# Mutations in a nanobody designed against a bacterial mRNA interferase

Target, a bacterial mRNA interferase: MTVGKPFRGVVVEVGFDPVVGHEQGKSRPCIVVQNDIGNRFSSTTIVVPLTDASHIKKPFPVYVLIRKGDGGLKKDSYALCDQVRVVDQQRFRGVYGTLAPANMSAVDQALRVSLGL

Starting nanobody, numbered sequentially along its chain: QVQLQESGGGLVQAGGSLRLSCAASGRTFLINAMGWFRQAPGKEREFVAAIFWVTGDTYDADSVKGRFAISRDNAKNTVYLQMNSLKPEDTAVYYCAARWLGPNPRSAEEYNYWGQGTQVTVSS

This is the structural model for those sequences.
């Protein structure tokens, strides 16, 4: 593991710019899903955002439940595997931890479904 | 690629208080946790306190519980160690440390970045 470089499966806080009008830049936890060659040699990475599971009434099949504690998360969260994003690493606002392999495997499967692979 | 600078050490009488500061610079957006360790002459480096950068969760060594408090100011990339009810046994060089990842915030081996240390001397 390269110190200070993101790797696939790390959970990071990511800041986003305001989108429209009075919207403010918000941050949320995200899972890094880019391969580690890209993570090592690029200033950008690819992430899947996490959202508080209590706010999701009827989760889509490609939402992966990540229980509180895994990846350093404070709340049960859904990984929204249909909302894949590229982000510059300078948007990171800190590191939560690393997802357990079983949860990362579930995210892998949800990404395959989301991307038609 | 994170640099840490401690300040606030000095000489204080037993029962007194000090506040240590540690300013982080560089690629601080990749920090998982920051902590304080201390080392008295002839002794091994000892865990004092740690704080998780994003969540704010804190951990204290039993020897300082109730007397020391770690806190953070993420806007300033700074952590603090408030030391109250100081004892001569607290005399040591205090090191600020930051880690990128690891399962045990109490373990010095998990910390990737270290400050140069600040001396705290508690006289009786």
């Amino acid at each position: 593991m390269t110190v200070g470089k993101p790797f696939r499966g790390v959970v990071v806080e990511v800041g986003f710019d305001p989108v429209v009008g009075h919207e403010q830049g918000k941050s949320r936890p995200c899972i890094v899903v880019q391969n580690d060659i890209g993570n090592r040699f690029s200033s950008t990475t690819i992430v899947v955002p996490l959202t508080d599971a209590s706010h999701i009434k009827k989760p889509f099949p490609v939402y992966v439940l990540i229980r509180k504690g895994d990846g350093g998360l404070k709340k049960d969260s859904y990984a929204l595997c249909d909302q894949v994003r590229v982000v510059d690493q300078q948007r990171f606002r800190g590191v939560y931890g690393t997802l357990a392999p079983a949860n990362m495997s579930a995210v892998d499967q949800a990404l395959r479904v989301s991307l038609g692979l | 690629q994170v640099q840490l600078q401690e300040s606030g050490g000095g000489l204080v009488q037993a029962g007194g208080s000090l506040r240590l500061s540690c300013a982080a610079s560089g690629r601080t957006f990749l920090i998982n946790a920051m902590g304080w360790f201390r080392q008295a002459p002839g002794k091994e480096r000892e865990f004092v306190a740690a704080i998780f950068w994003v969540t704010g969760d804190t951990y204290d060594a039993d020897s300082v519980k109730g007397r020391f408090a770690i806190s953070r100011d993420n806007a300033k990339n700074t952590v603090y160690l408030q030391m109250n009810s100081l004892k001569p046994e607290d005399t040591a060089v205090y090191y600020c440390a930051a880690r990128w990842l690891g399962p045990n915030p109490r373990s010095a081996e998990e910390y990737n970045y270290w400050g140069q240390g600040t001396q705290v001397t508690v006289s009786s």

All structures and binding effects described here were predicted by a model, and experiments might show otherwise.

## N112D

The N112D mutation gave a predicted loss against the starting nanobody, which remained the parent. In the binder's CDR3, Asn112 rested against target Val3, and Asp112 did the same. The contacts did not explain the loss, although a negative charge may be less welcome than a neutral amide beside a hydrophobic side chain.

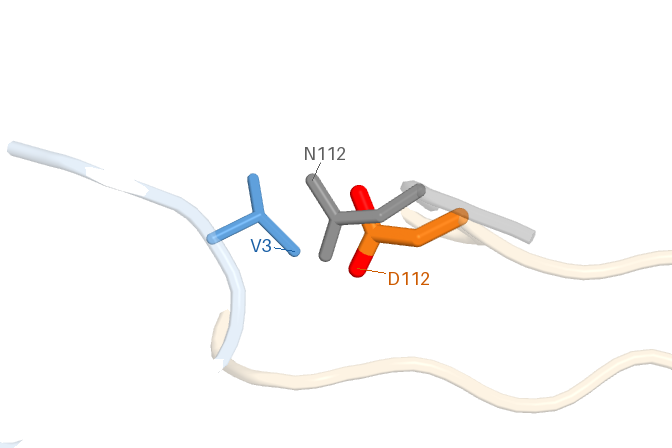
N112D beside target Val3, with the old side chain in gray, the new one in orange and the target in blue. Only one of the repeated predictions is pictured each time, with dashes for its possible hydrogen bonds; the text goes by what most predictions agree on, which may be fewer bonds.

## L30F+W100Y+L101F+Y113L

A large predicted loss followed L30F+W100Y+L101F+Y113L. In the parent, CDR1 Leu30 lay against target Gly4 and Phe92. In CDR3, Trp100 covered target Val3 through Phe7 and Val95, Leu101 met target Phe7, Val10, Val95 and Gly97, and Tyr113 grazed target Val3. The mutant could not be placed reliably. Rigid rings in place of the leucines may have crowded this largely nonpolar surface, but no mutation was isolated.

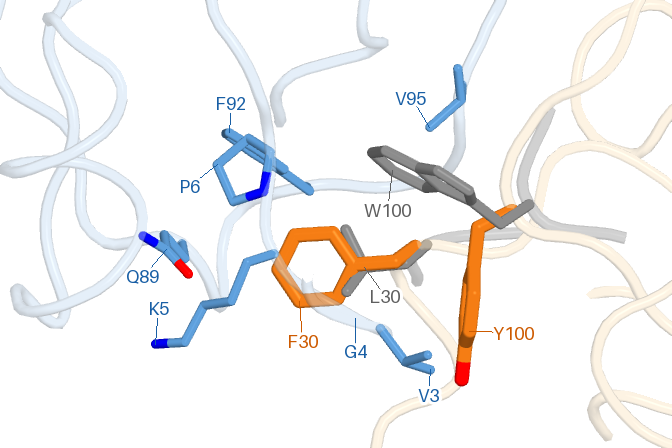
W100Y and L30F with target Val3 through Pro6, Gln89, Phe92 and Val95.

## R27T+D57P

The R27T+D57P mutant showed a large predicted loss. The parent's Arg27, in CDR1, only brushed target Gly4 and Gln89, whereas Asp57, in CDR2, formed a salt bridge with target Lys74. Proline cannot supply that charge and restricts the backbone. Either effect could have mattered, though the mutant's binding mode was uncertain and R27T may have contributed.

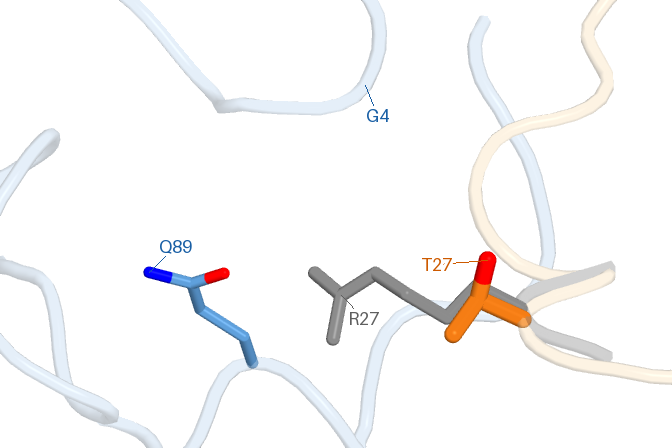
R27T overlaid on the parent's pose, near target Gly4 and Gln89.

## W100M

On its own, W100M produced a large predicted loss. The binder's Trp100 had spread its flat ring system over target Val3 through Phe7 and Val95, and with methionine no dependable complex emerged. This suggested that the patch needed a broad ring more than hydrophobicity alone.

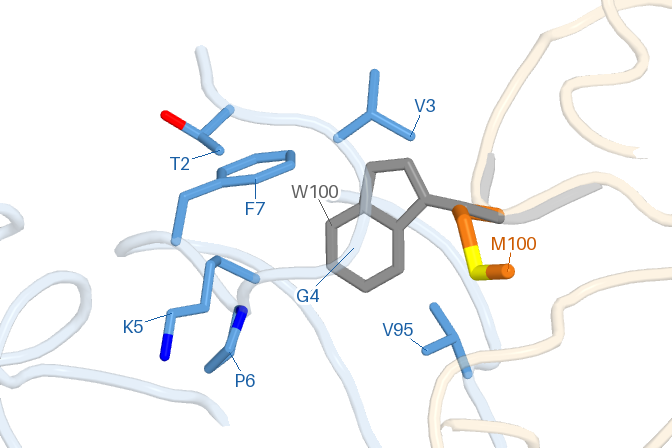
W100M with target Thr2 through Phe7 and Val95.

## T55A+L101I

Pairing T55A with L101I led to a large predicted loss. The parent's CDR2 Thr55 had leaned on target Lys74 and Tyr96, and its Leu101 on the patch around target Phe7 and Val95. Alanine offers less surface for packing, while isoleucine keeps leucine's size but branches nearer the backbone. The mutant's contacts were unresolved, and the two effects could not be separated.

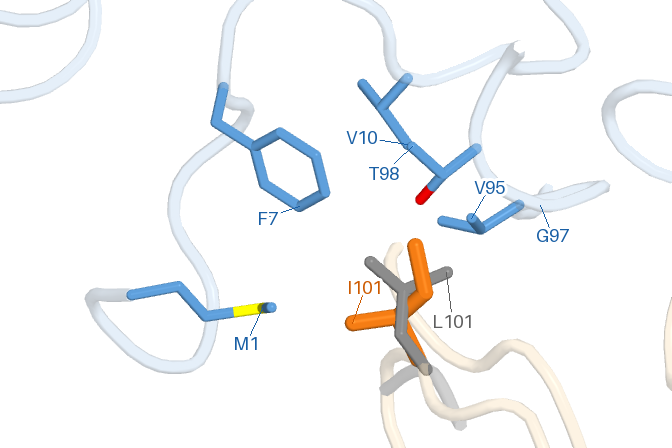
L101I among target residues including Phe7, Val10, Val95 and Gly97.

## R27K+N32Y

For R27K+N32Y, the predicted loss was large. Asn32, in the binder's CDR1, had hydrogen-bonded to the backbone of target Val95 and Tyr96 while touching Val95. The mutant had no trustworthy placement. Because lysine preserved the charge at binder position 27, the bulky tyrosine against the target strand seemed the likelier cause, though this was not isolated.

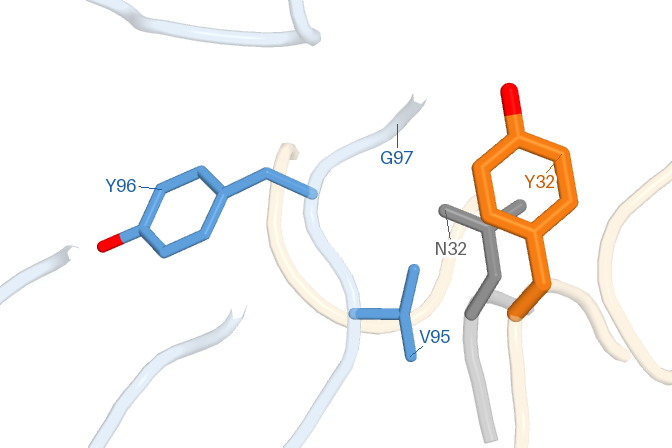
N32Y beside target Val95, Tyr96 and Gly97.

## L101G

L101G caused a large predicted loss. Glycine removed the CDR3 side chain that had contacted target Phe7, Val10, Val95 and Gly97, and the complex was no longer well defined. Lost hydrophobic packing, perhaps with a looser loop, was a plausible reason.

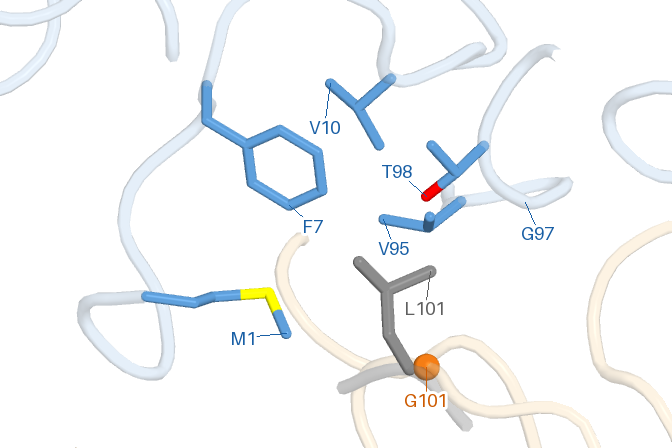
L101G superimposed on the parent's pose, with target residues including Phe7, Val10, Val95 and Gly97.

## L30M

L30M yielded a predicted gain, and this mutant became the parent. The binder's Met30 kept leucine's contacts with target Gly4 and Phe92 and also reached target Pro6. Its longer, unbranched side chain probably fitted better between the target's N-terminal loop and Phe92 while remaining nonpolar.

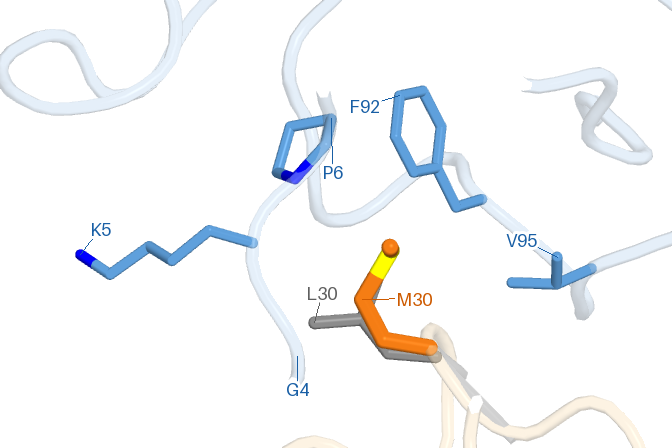
L30M with target Gly4, Lys5, Pro6, Phe92 and Val95.

## M30V+V54H+D57Q+W100F

Against the new parent, M30V+V54H+D57Q+W100F registered a large predicted loss. The mutations shortened binder Met30, neutralized the partner of target Lys74 and shrank the ring at binder position 100. They also put a larger, polar ring where CDR2 Val54 had nestled against target Glu13, Gly94 and Tyr96. No reliable arrangement was found, and the loss could not be assigned to any one change.

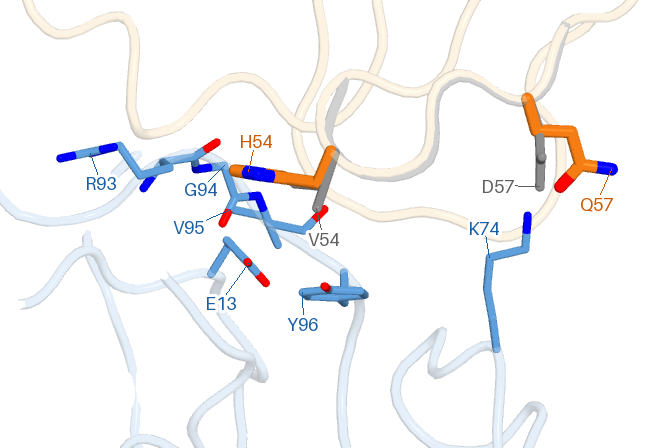
V54H and D57Q laid onto the parent's pose, with target Glu13, Lys74 and Arg93 through Tyr96.

## W100F+P103K

A predicted gain came with W100F+P103K, and both mutations were carried forward. In the parent, Trp100 touched target Val3, Gly4, Lys5 and Phe7; Phe100 gave up Lys5 and picked up target Val95. Neither proline nor lysine at CDR3 position 103 contacted the target consistently. The smaller aromatic ring appeared to suit the nonpolar patch, but an indirect contribution from P103K remained possible.

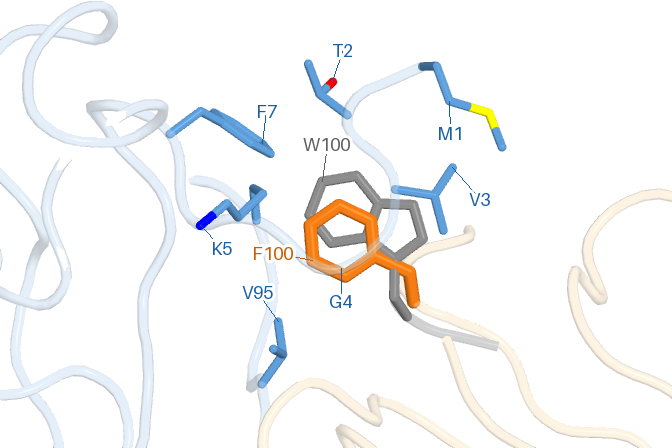
W100F with target Met1 through Lys5, Phe7 and Val95.

## T55K+L101D

T55K+L101D resulted in a large predicted loss. Lysine brought a positive charge to where binder Thr55 had met target Lys74 and Tyr96. Aspartate brought a negative one to where binder Leu101 had met target Phe7, Val95 and Gly97. Repulsion and the cost of burying a charge were both plausible, but the mutant's position was too uncertain to show either.

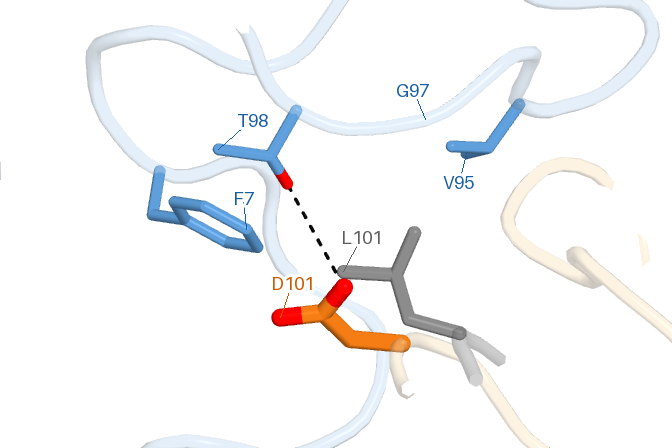
L101D near target Phe7, Val95, Gly97 and Thr98.

## V54F

With V54F, the outcome was a large predicted loss. The binder's compact Val54 had sat against Glu13, Gly94 and Tyr96 on the target's strands, and the mutant did not settle into a credible complex. A phenyl ring was probably too large for this close approach.

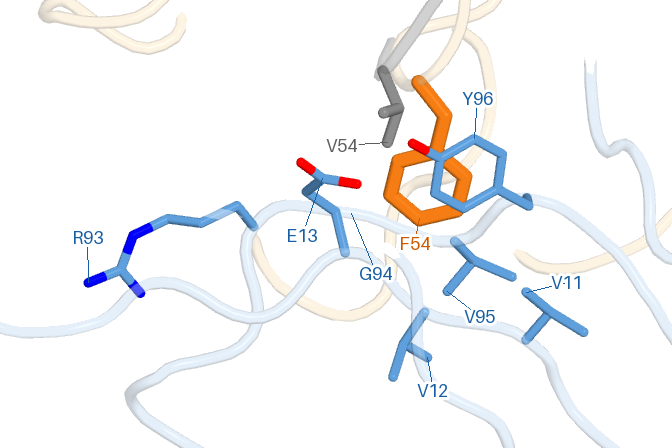
V54F overlaid on the parent's pose, with target Val11 through Glu13 and Arg93 through Tyr96.

## N32M

The single mutation N32M brought a large predicted loss. Methionine lacks the amide through which binder Asn32 had bonded to the backbone of target Val95 and Tyr96, and no new contacts could be established with confidence. Together with the earlier Tyr32 mutant, this pointed to a need for a short hydrogen-bonding side chain.

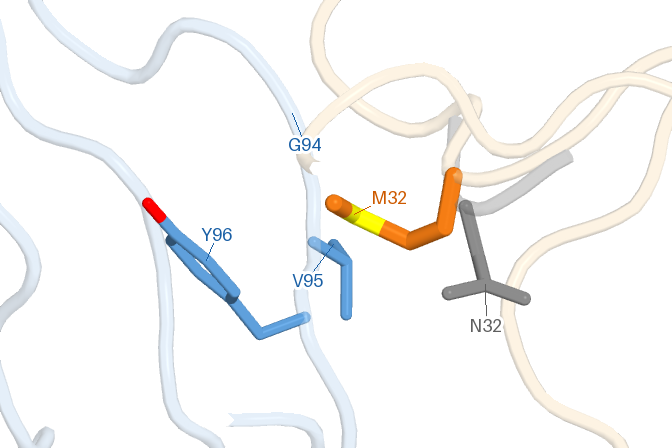
N32M superimposed on the parent's pose, beside target Gly94, Val95 and Tyr96.

## R27L

R27L gave a predicted loss. In this parent, Arg27 hydrogen-bonded to target Gln89, although it also lay near the like charge of target Lys5. Leu27 made no lasting contact, and binder Phe100 lost its packing against target Val95. The hydrogen bond and packing apparently outweighed any relief from repulsion.

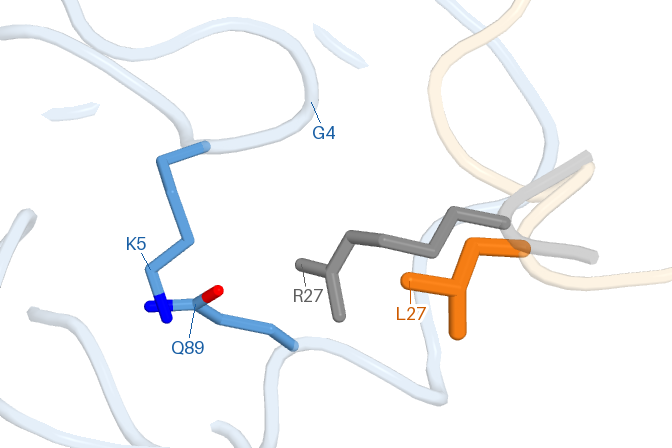
R27L with target Gly4, Lys5 and Gln89.

## F29N+I31M+D57E+L101I

The F29N+I31M+D57E+L101I mutant showed a predicted gain and was kept. In CDR1, Asn29 exchanged phenylalanine's packing against target Gln89 and Gln90 for a hydrogen bond to the Gln89 backbone. It retained the contact with target Phe92 and the main-chain bond to target Gly94. Binder Met31 preserved the main-chain bond to target Val95, and binder Glu57 the salt bridge with target Lys74.

The binder's Ile101 still met target Phe7, Val95 and Gly97, while its Met30 newly reached target Val12. The added contacts may have helped, but no single mutation could be credited. L101I, earlier part of a large predicted loss alongside T55A, was at least tolerated here.

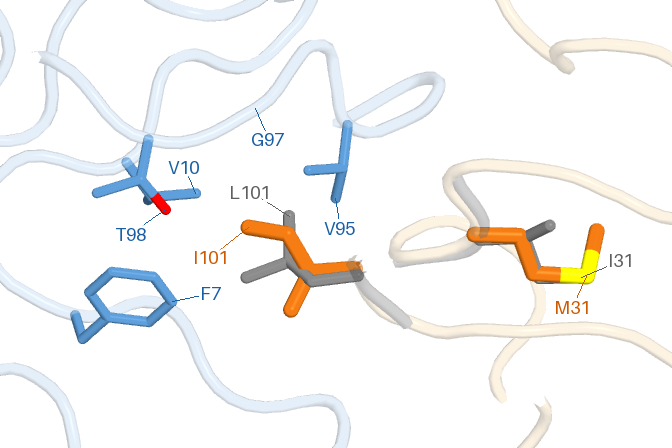
L101I and I31M with target Phe7, Val10, Val95, Gly97 and Thr98.

## F29N+L30M+I31M+D57E+W100F+L101I+P103K

The last mutant, carrying these accumulated mutations, was the best overall, with a confidently modelled interface and a large predicted gain over the starting nanobody.

Final sequence: QVQLQESGGGLVQAGGSLRLSCAASGRTNMMNAMGWFRQAPGKEREFVAAIFWVTGETYDADSVKGRFAISRDNAKNTVYLQMNSLKPEDTAVYYCAARFIGKNPRSAEEYNYWGQGTQVTVSS

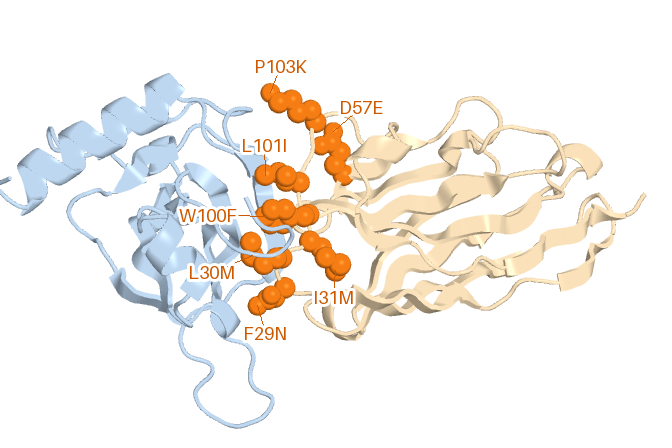
The final complex, with the target in pale blue, the binder in pale orange and side chains that differ from the start as orange spheres.

The predictions favored a binder that hydrogen-bonded along the target's Gly94 to Tyr96 strand, through the main chain at binder positions 29 and 31 and the short amide of Asn32. Beside these bonds, they favored nonpolar cover for the target's N-terminal loop and Val95: a flexible methionine at binder position 30, an aromatic ring at 100, and leucine or isoleucine at 101. The preferred binders also kept compact Val54 and Thr55 against target Tyr96, an acidic residue at 57 for target Lys74, and Arg27 near target Gln89.

Single mutations argued against leucine at binder position 27, methionine at 32 or 100, a bulky ring at 54, glycine at 101 and aspartate at 112. Charges at 55 and 101, and removal of the acid at 57, were disfavored only in combinations, so the predicted case for avoiding them was less certain.